The starting design was a 69-residue helical minibinder against the head-tail adaptor protein from Aquisalinus. Every structure and binding outcome described here was predicted by computation, not measured.

Target: MIGTLTEQVTLLTRQRTPDGGGGAAVTWEEGDTLPAQTESLSSRRDTTGERDIGLLRLRVTLRHRADIGHDTRLSHDGRTFRITSIQRTGEGREWLQLDCEEVCR

Starting design: SRREEVRRLVLRAMKKLGFSKKELERLGIDEQAAIYRVIDYFEENGIPASESLIKEAARELYRELMAAQ

Predicted complex (target, then binder):
Amino acid sequence: MIGTLTEQVTLLTRQRTPDGGGGAAVTWEEGDTLPAQTESLSSRRDTTGERDIGLLRLRVTLRHRADIGHDTRLSHDGRTFRITSIQRTGEGREWLQLDCEEVCR
Amino acid sequence: SRREEVRRLVLRAMKKLGFSKKELERLGIDEQAAIYRVIDYFEENGIPASESLIKEAARELYRELMAAQ
């Protein structure tokens, strides 16, 4: 399992910046690019009253680091993802498993 | 009050997002993820409110929702 970190994700950090138009803009700054395993999960097919919108869900496994939280987003394969759950896994709890959903922008 | 107003807006946002106990469980959306999704919703829709009030209301409403039968 560990030898399957063959893909990459880039961390995105939420930033609030003042703008000259009387408000603050939220932007997402690129941080580290990390080795990861990704696994596709089912799409959001049961959206009530709507057709399948085609947004992806991923499970991302990467080595544990303390700076990843629910305010972190991921960039992978040209798509942006928000985190829906975080779990520590492995016998030494050395892995993070992130369930993610694609951001529609 | 401002707190009550924000709570009503958060409730409305959660309904627009389709947050039900079943949906949150099906998608595995934990409490913190739900809170940040509501924050994103306010930002996406330009709804002014302090982030701390949004978090307080979203946490309360998530817990009420998940405790419901």

The binder lay against an arginine-rich face of the target, mainly through helix 3. Binder Asp40, Glu43 and Glu44, with Glu51 on helix 4, formed salt bridges to target Arg14, Arg16, Arg73 and Arg82. The loop before helix 3 ran along target Thr84 and Ser85, while binder Tyr36 rested on target His70 and Asp71. Each variant was built on, and compared with, the running best.

## Variant 1: E51H

Following E51H, predicted binding was sharply reduced, and no reliable pose emerged. Binder Glu51 had paired with target Arg16. Histidine is mostly neutral, so losing that salt bridge was the likely cause. The swap was dropped.

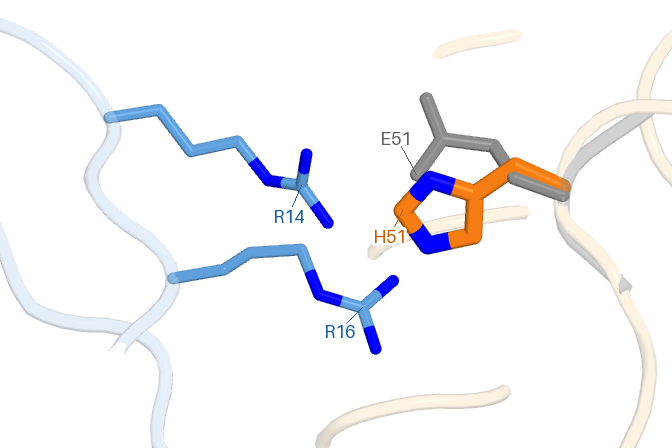
E51H overlaid on the earlier pose near target Arg14 and Arg16, with the old side chain gray, the new one orange and target residues blue. These views use one predicted model apiece and draw its polar contacts as dashes; only those that persist from model to model count as bonds in the text.

## Variant 2: I29L+Q32H+D40Q

When I29L+Q32H+D40Q was modeled, the complex was strongly destabilized. Binder Ile29 had leaned on target Thr84, Gln32 on target His70, and Asp40 had bridged target Arg73 and Arg82. Neutralizing Asp40 may have hurt, but three swaps and an uncertain pose left the cause open. None was kept.

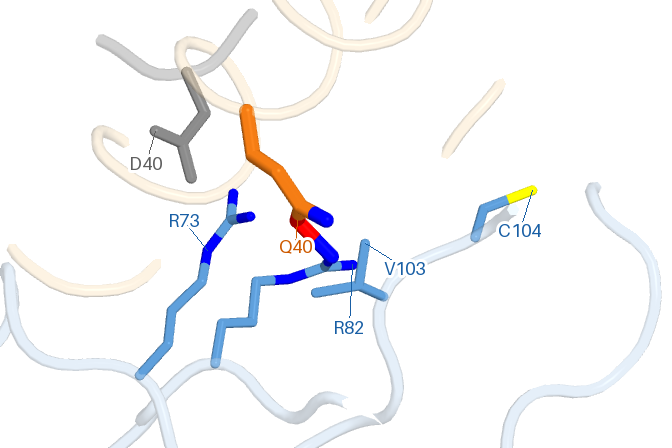
D40Q with target Arg73, Arg82, Val103 and Cys104.

## Variant 3: A33E

Predicted affinity following A33E turned out far lower, with no dependable placement of the binder. Binder Ala33 had sat against target Thr84, where a long, charged glutamate probably lacked room. Alanine stayed.

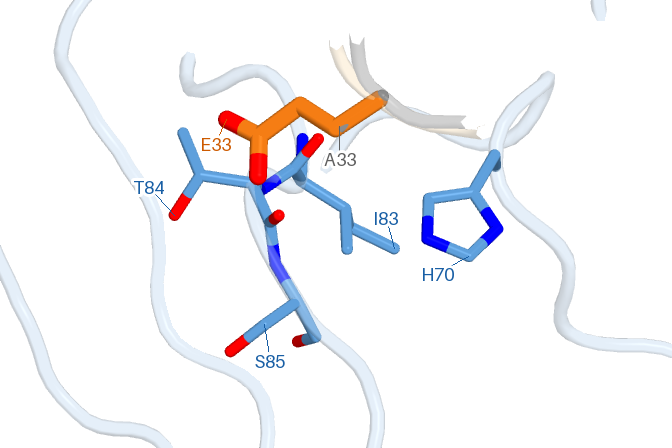
A33E overlaid on the earlier pose near target His70, Ile83, Thr84 and Ser85.

## Variant 4: Q32H+R37K+E43Q

Following Q32H+R37K+E43Q, computed binding was greatly weakened, and the set was discarded. Binder Gln32 had touched target His70, Arg37 lay against target Arg82, and Glu43 had paired with target Arg14 beside Val26. Lysine preserved the like-charge pairing while glutamine removed an attractive charge, but without a trustworthy pose neither could be blamed.

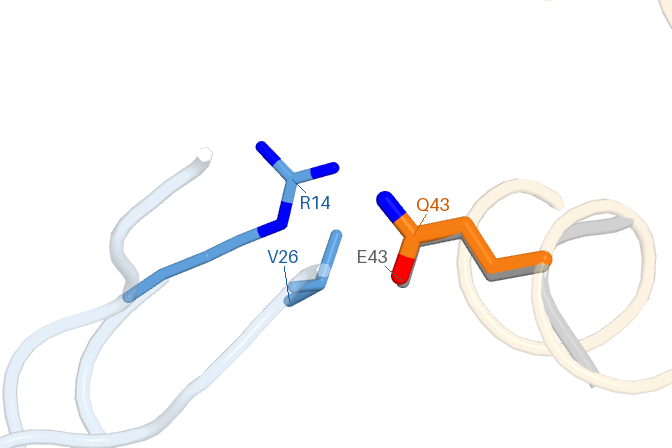
E43Q overlaid on the earlier pose near target Arg14 and Val26.

## Variant 5: Y36W

When Y36W was modeled, the complex was stabilized. Binder Trp36 kept tyrosine's contacts with target His70 and Asp71 and also reached target Arg14. The broader indole ring, well suited to lying against arginine, plausibly covered this patch more fully. This became the running best.

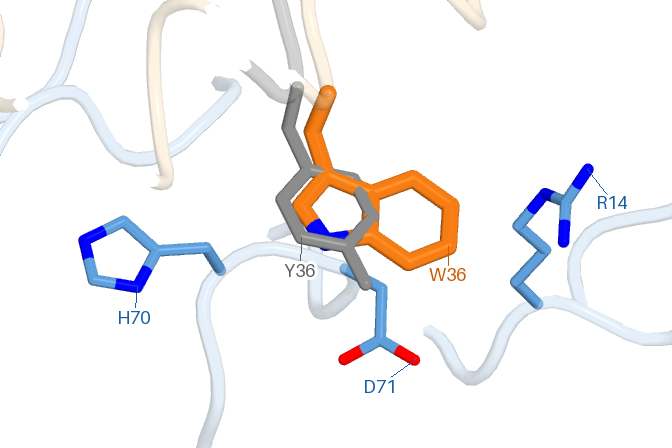
Y36W with target Arg14, His70 and Asp71.

## Variant 6: Q32D+W36Y+R37E

Expected affinity following Q32D+W36Y+R37E was much lower. Binder Asp32 still touched target His70, but Tyr36 no longer reached target Arg14. Binder Glu37 formed salt bridges with target Arg51 and Arg82, though it also neared the like-charged target Glu101.

Meanwhile, binder Asp40 and Glu44 both lost target Arg82, and target Arg14 switched from binder Glu51 to Asp40. The new acid may have competed with existing pairs, although the loss of tryptophan confounded that reading. The running best stood.

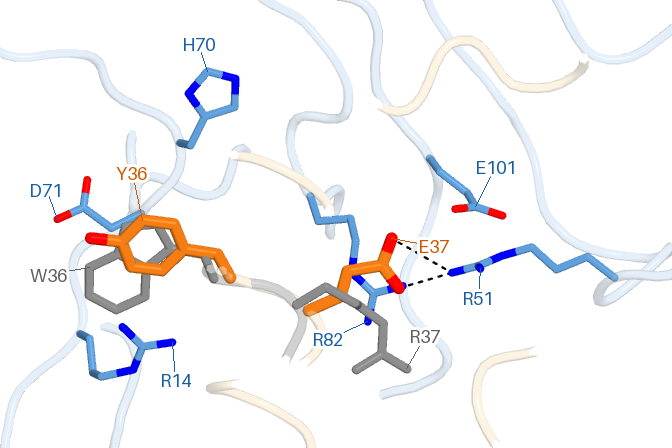
W36Y+R37E with target Arg14, Arg51, His70, Asp71, Arg82 and Glu101.

## Variant 7: I39L

Following I39L, predicted binding fell steeply. Either side chain only grazed target Arg14, and elsewhere binder Asp30 stopped packing against target His70. These small changes did not explain so large a drop. Isoleucine was retained.

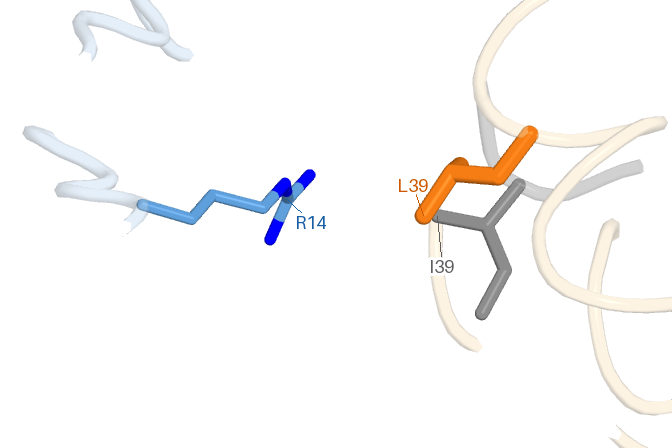
I39L with target Arg14.

## Variant 8: Q32S+W36K+D40E

When Q32S+W36K+D40E was modeled, the complex was severely destabilized and had no credible pose. The swaps shortened the binder side chain on target His70, replaced the ring beside target Arg14 with a positive charge, and lengthened the acid serving target Arg73 and Arg82. Any of these could have contributed, and all were dropped.

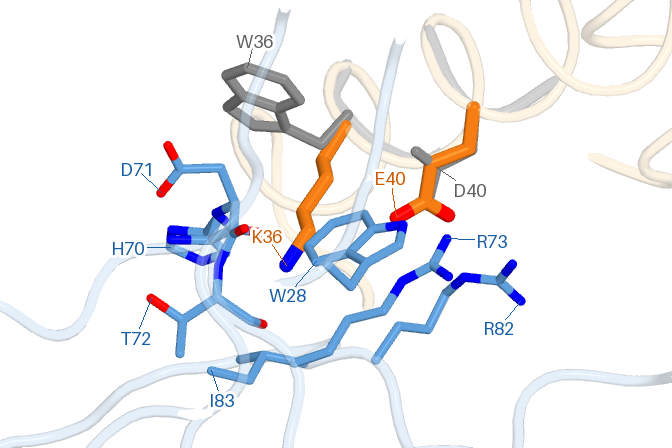
W36K+D40E overlaid on the earlier pose near target Trp28, His70, Asp71, Thr72, Arg73, Arg82 and Ile83.

## Variant 9: D40A

Computed affinity following D40A came out far lower. Binder Asp40 had bridged target Arg73 and Arg82, whereas alanine merely brushed Arg73. Binder Leu27 also lost its packing on target Arg57. This lone swap suggested that the carboxylate was an important anchor, and Asp40 stayed.

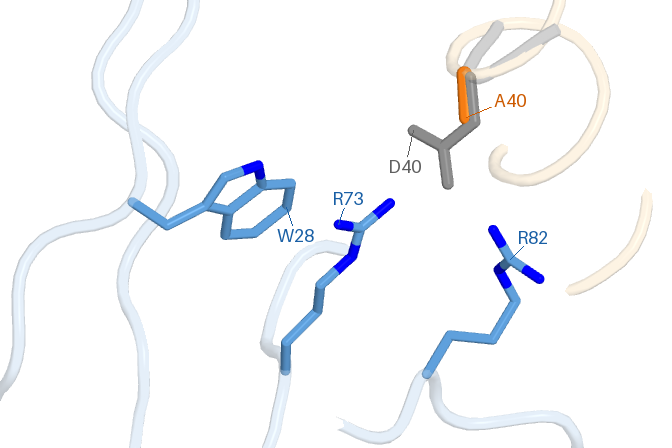
D40A with target Trp28, Arg73 and Arg82.

## Variant 10: E44F

Following E44F, modeled binding was heavily reduced. The salt bridge from binder Glu44 to target Arg82 vanished, phenylalanine found no lasting partner, and binder Leu27 again came off target Arg57. A ring apparently could not replace the charge here, so the swap was rejected.

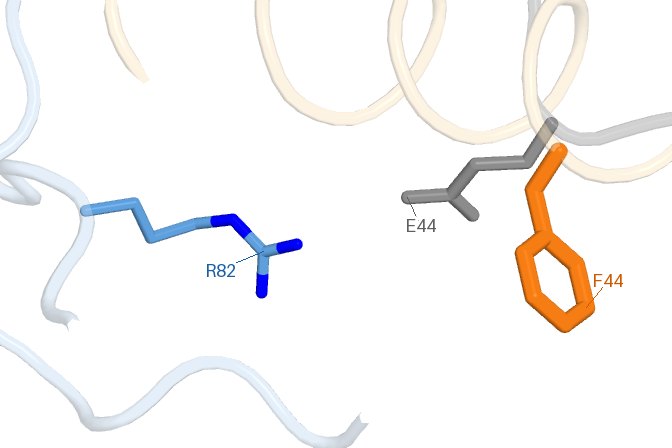
E44F with target Arg82.

## Variant 11: D30T

When D30T was modeled, the complex was greatly destabilized, leaving the pose unresolved. Binder Asp30 had hydrogen-bonded to target His70, rested on Ser85 and paired backbone to backbone with Thr84. Neutral, branched threonine may have lost the histidine bond or strained the loop. It was not kept.

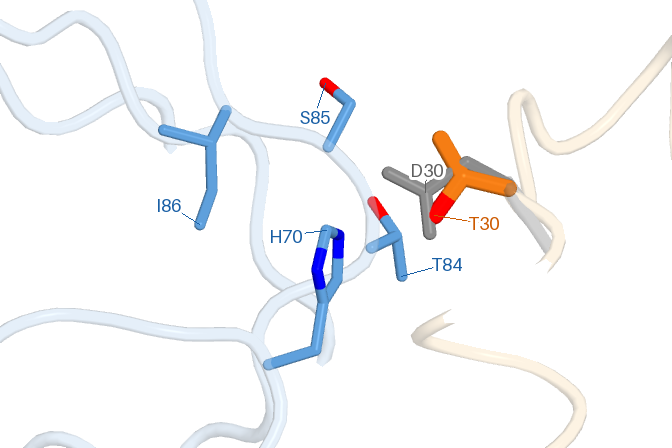
D30T with target His70, Thr84, Ser85 and Ile86.

## Variant 12: G28N

Predicted affinity following G28N turned out higher. Binder Gly28 had scarcely met target Thr84 and Ser85, while asparagine's amide hydrogen-bonded to Ser85. The pose also shifted: binder Asp40 gained target Arg14 as Glu51 lost it, and binder Glu43 paired with target Arg16. The gain could have come from the new bond, the shift or both. This became the running best.

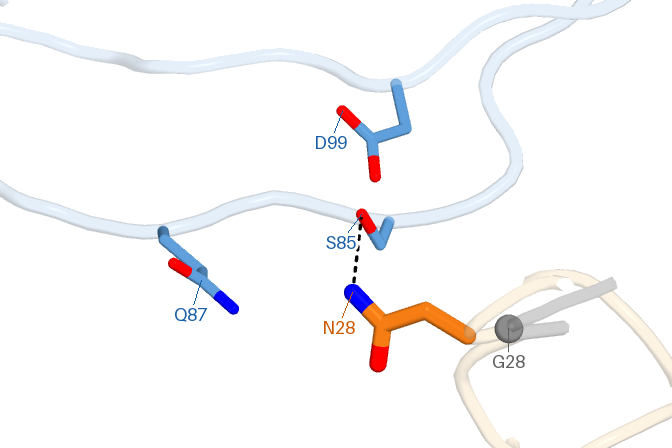
G28N with target Ser85, Gln87 and Asp99.

## Variant 13: L27Y+D30E+Q32E

Following L27Y+D30E+Q32E, predicted binding was enhanced. Binder Tyr27 lay on target Arg44 and Arg57, as leucine had, but without the backbone hydrogen bond to Arg57. Binder Glu30 kept the hydrogen bonds to target His70 and the Thr84 and Ile86 backbones, though it no longer packed on His70. Binder Glu32 stayed against that histidine.

Target Arg44 gained a salt bridge from binder Glu23 and packing from Ile29, and binder Leu17 met target Thr48. The recent pairings of binder Asp40 with target Arg14 and binder Glu43 with target Arg16 disappeared. An aromatic ring and extra negative charge plausibly suited this basic surface, but no swap could be credited alone. All three entered the running best.

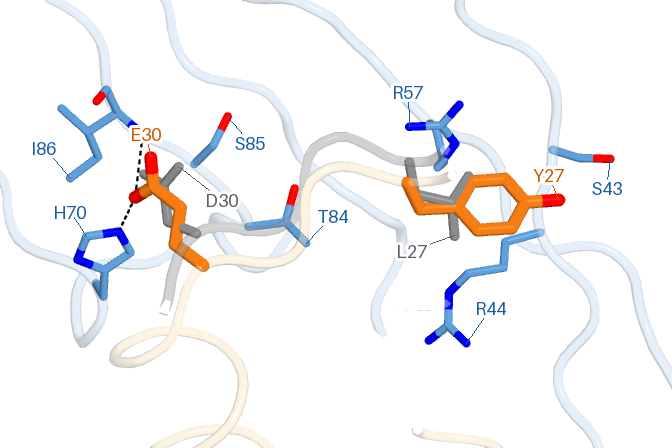
L27Y+D30E with target Ser43, Arg44, Arg57, His70, Thr84, Ser85 and Ile86.

## Variant 14: E23D

When E23D was modeled, the complex was essentially unaffected. The shorter acid lost binder Glu23's salt bridge to target Arg44, and binder Tyr41 left target Thr48. Both contacts therefore seemed dispensable, but with no gain, Glu23 stayed.

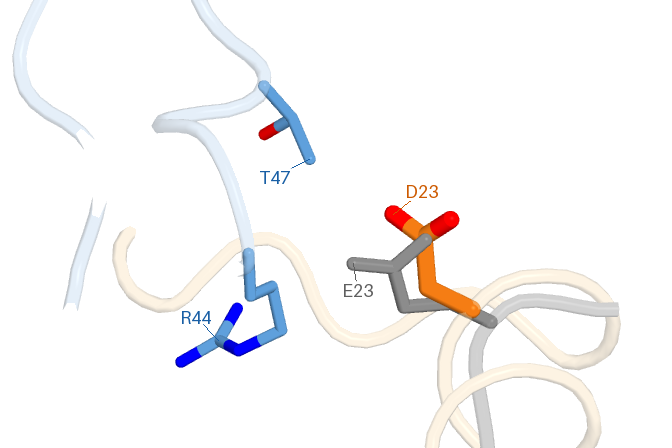
E23D with target Arg44 and Thr47.

## Variant 15: E30D+E32K+R37V

Expected affinity following E30D+E32K+R37V was far lower. Binder Asp30 still bonded to target His70 and Thr84 but lost the Ile86 backbone. Binder Lys32 touched target His70, and Val37 touched target Arg82 without arginine's repulsion. Binder Asn28 gained a hydrogen bond to target Asp99, while binder Glu44 lost its bridge to target Arg82. That loss, or the charge reversal at 32, may have outweighed the gains. The set was dropped.

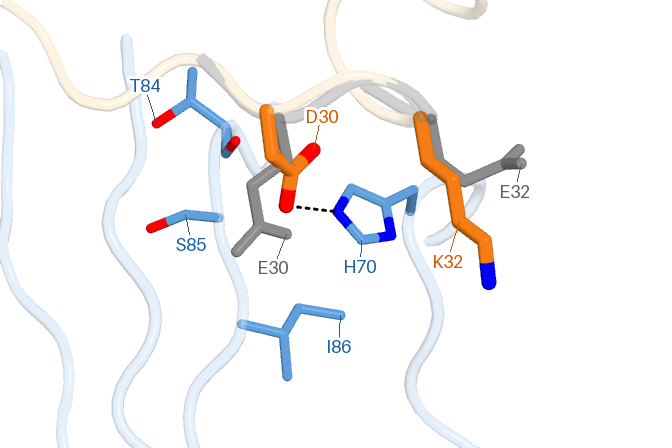
E30D+E32K with target His70, Thr84, Ser85 and Ile86.

## Variant 16: K16R

Following K16R, computed binding was about the same. Binder Lys16 had only skimmed target Thr47 and Thr48. With arginine, a backbone hydrogen bond to Thr47 appeared, while binder Tyr41 lost target Thr48. This edge seemed to tolerate either base, and lysine stayed.

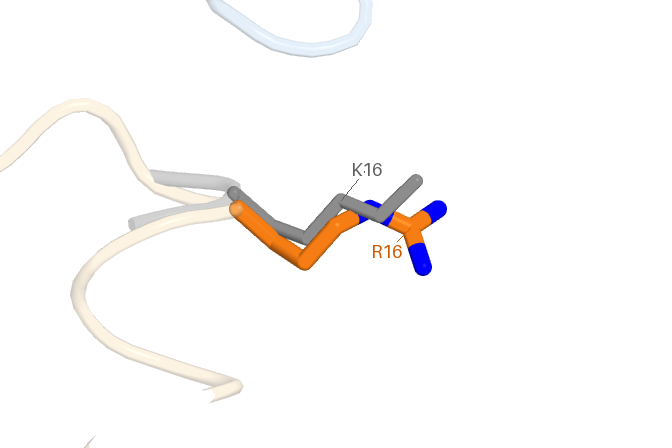
K16R, with no target residue near enough to be drawn.

## The final design

The best design was variant 13, carrying L27Y+G28N+D30E+Q32E+Y36W. It was predicted to bind far better than the start, with a confidently modeled interface.

Final design: SRREEVRRLVLRAMKKLGFSKKELERYNIEEEAAIWRVIDYFEENGIPASESLIKEAARELYRELMAAQ

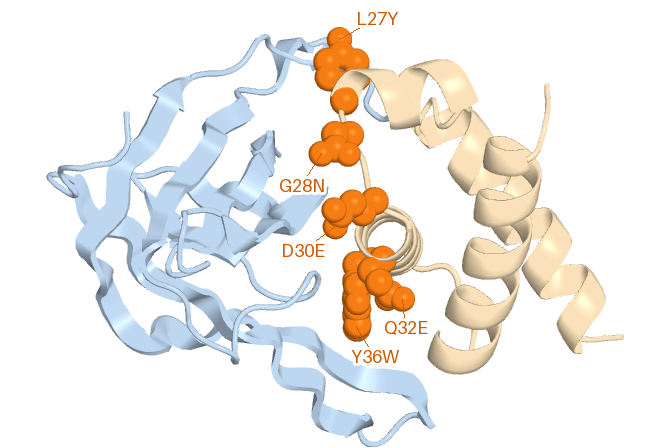
The final complex, with the target pale blue, the binder pale orange and side chains changed from the start as orange spheres.

## What the target wants

The predictions favored acids facing the target's arginines: binder Asp40 against Arg73 and Arg82, Glu44 against Arg82, and Glu51 against Arg14 and Arg16. They also favored tryptophan at binder position 36, spanning target Arg14, His70 and Asp71.

In the binder's loop, they favored asparagine at 28 for target Ser85 and an acid at 30 for target His70. Binder Tyr27, on target Arg44 and Arg57, and Glu32, on target His70, were supported only together with Glu30.

The models argued against removing the anchoring acids, putting glutamate in place of the small binder Ala33 beside target Thr84, or assuming that a swap as mild as I39L was safe. Relieving the like-charge contact at binder Arg37 brought no predicted gain in the combinations tried, and conservative swaps at binder positions 16 and 23 made little difference.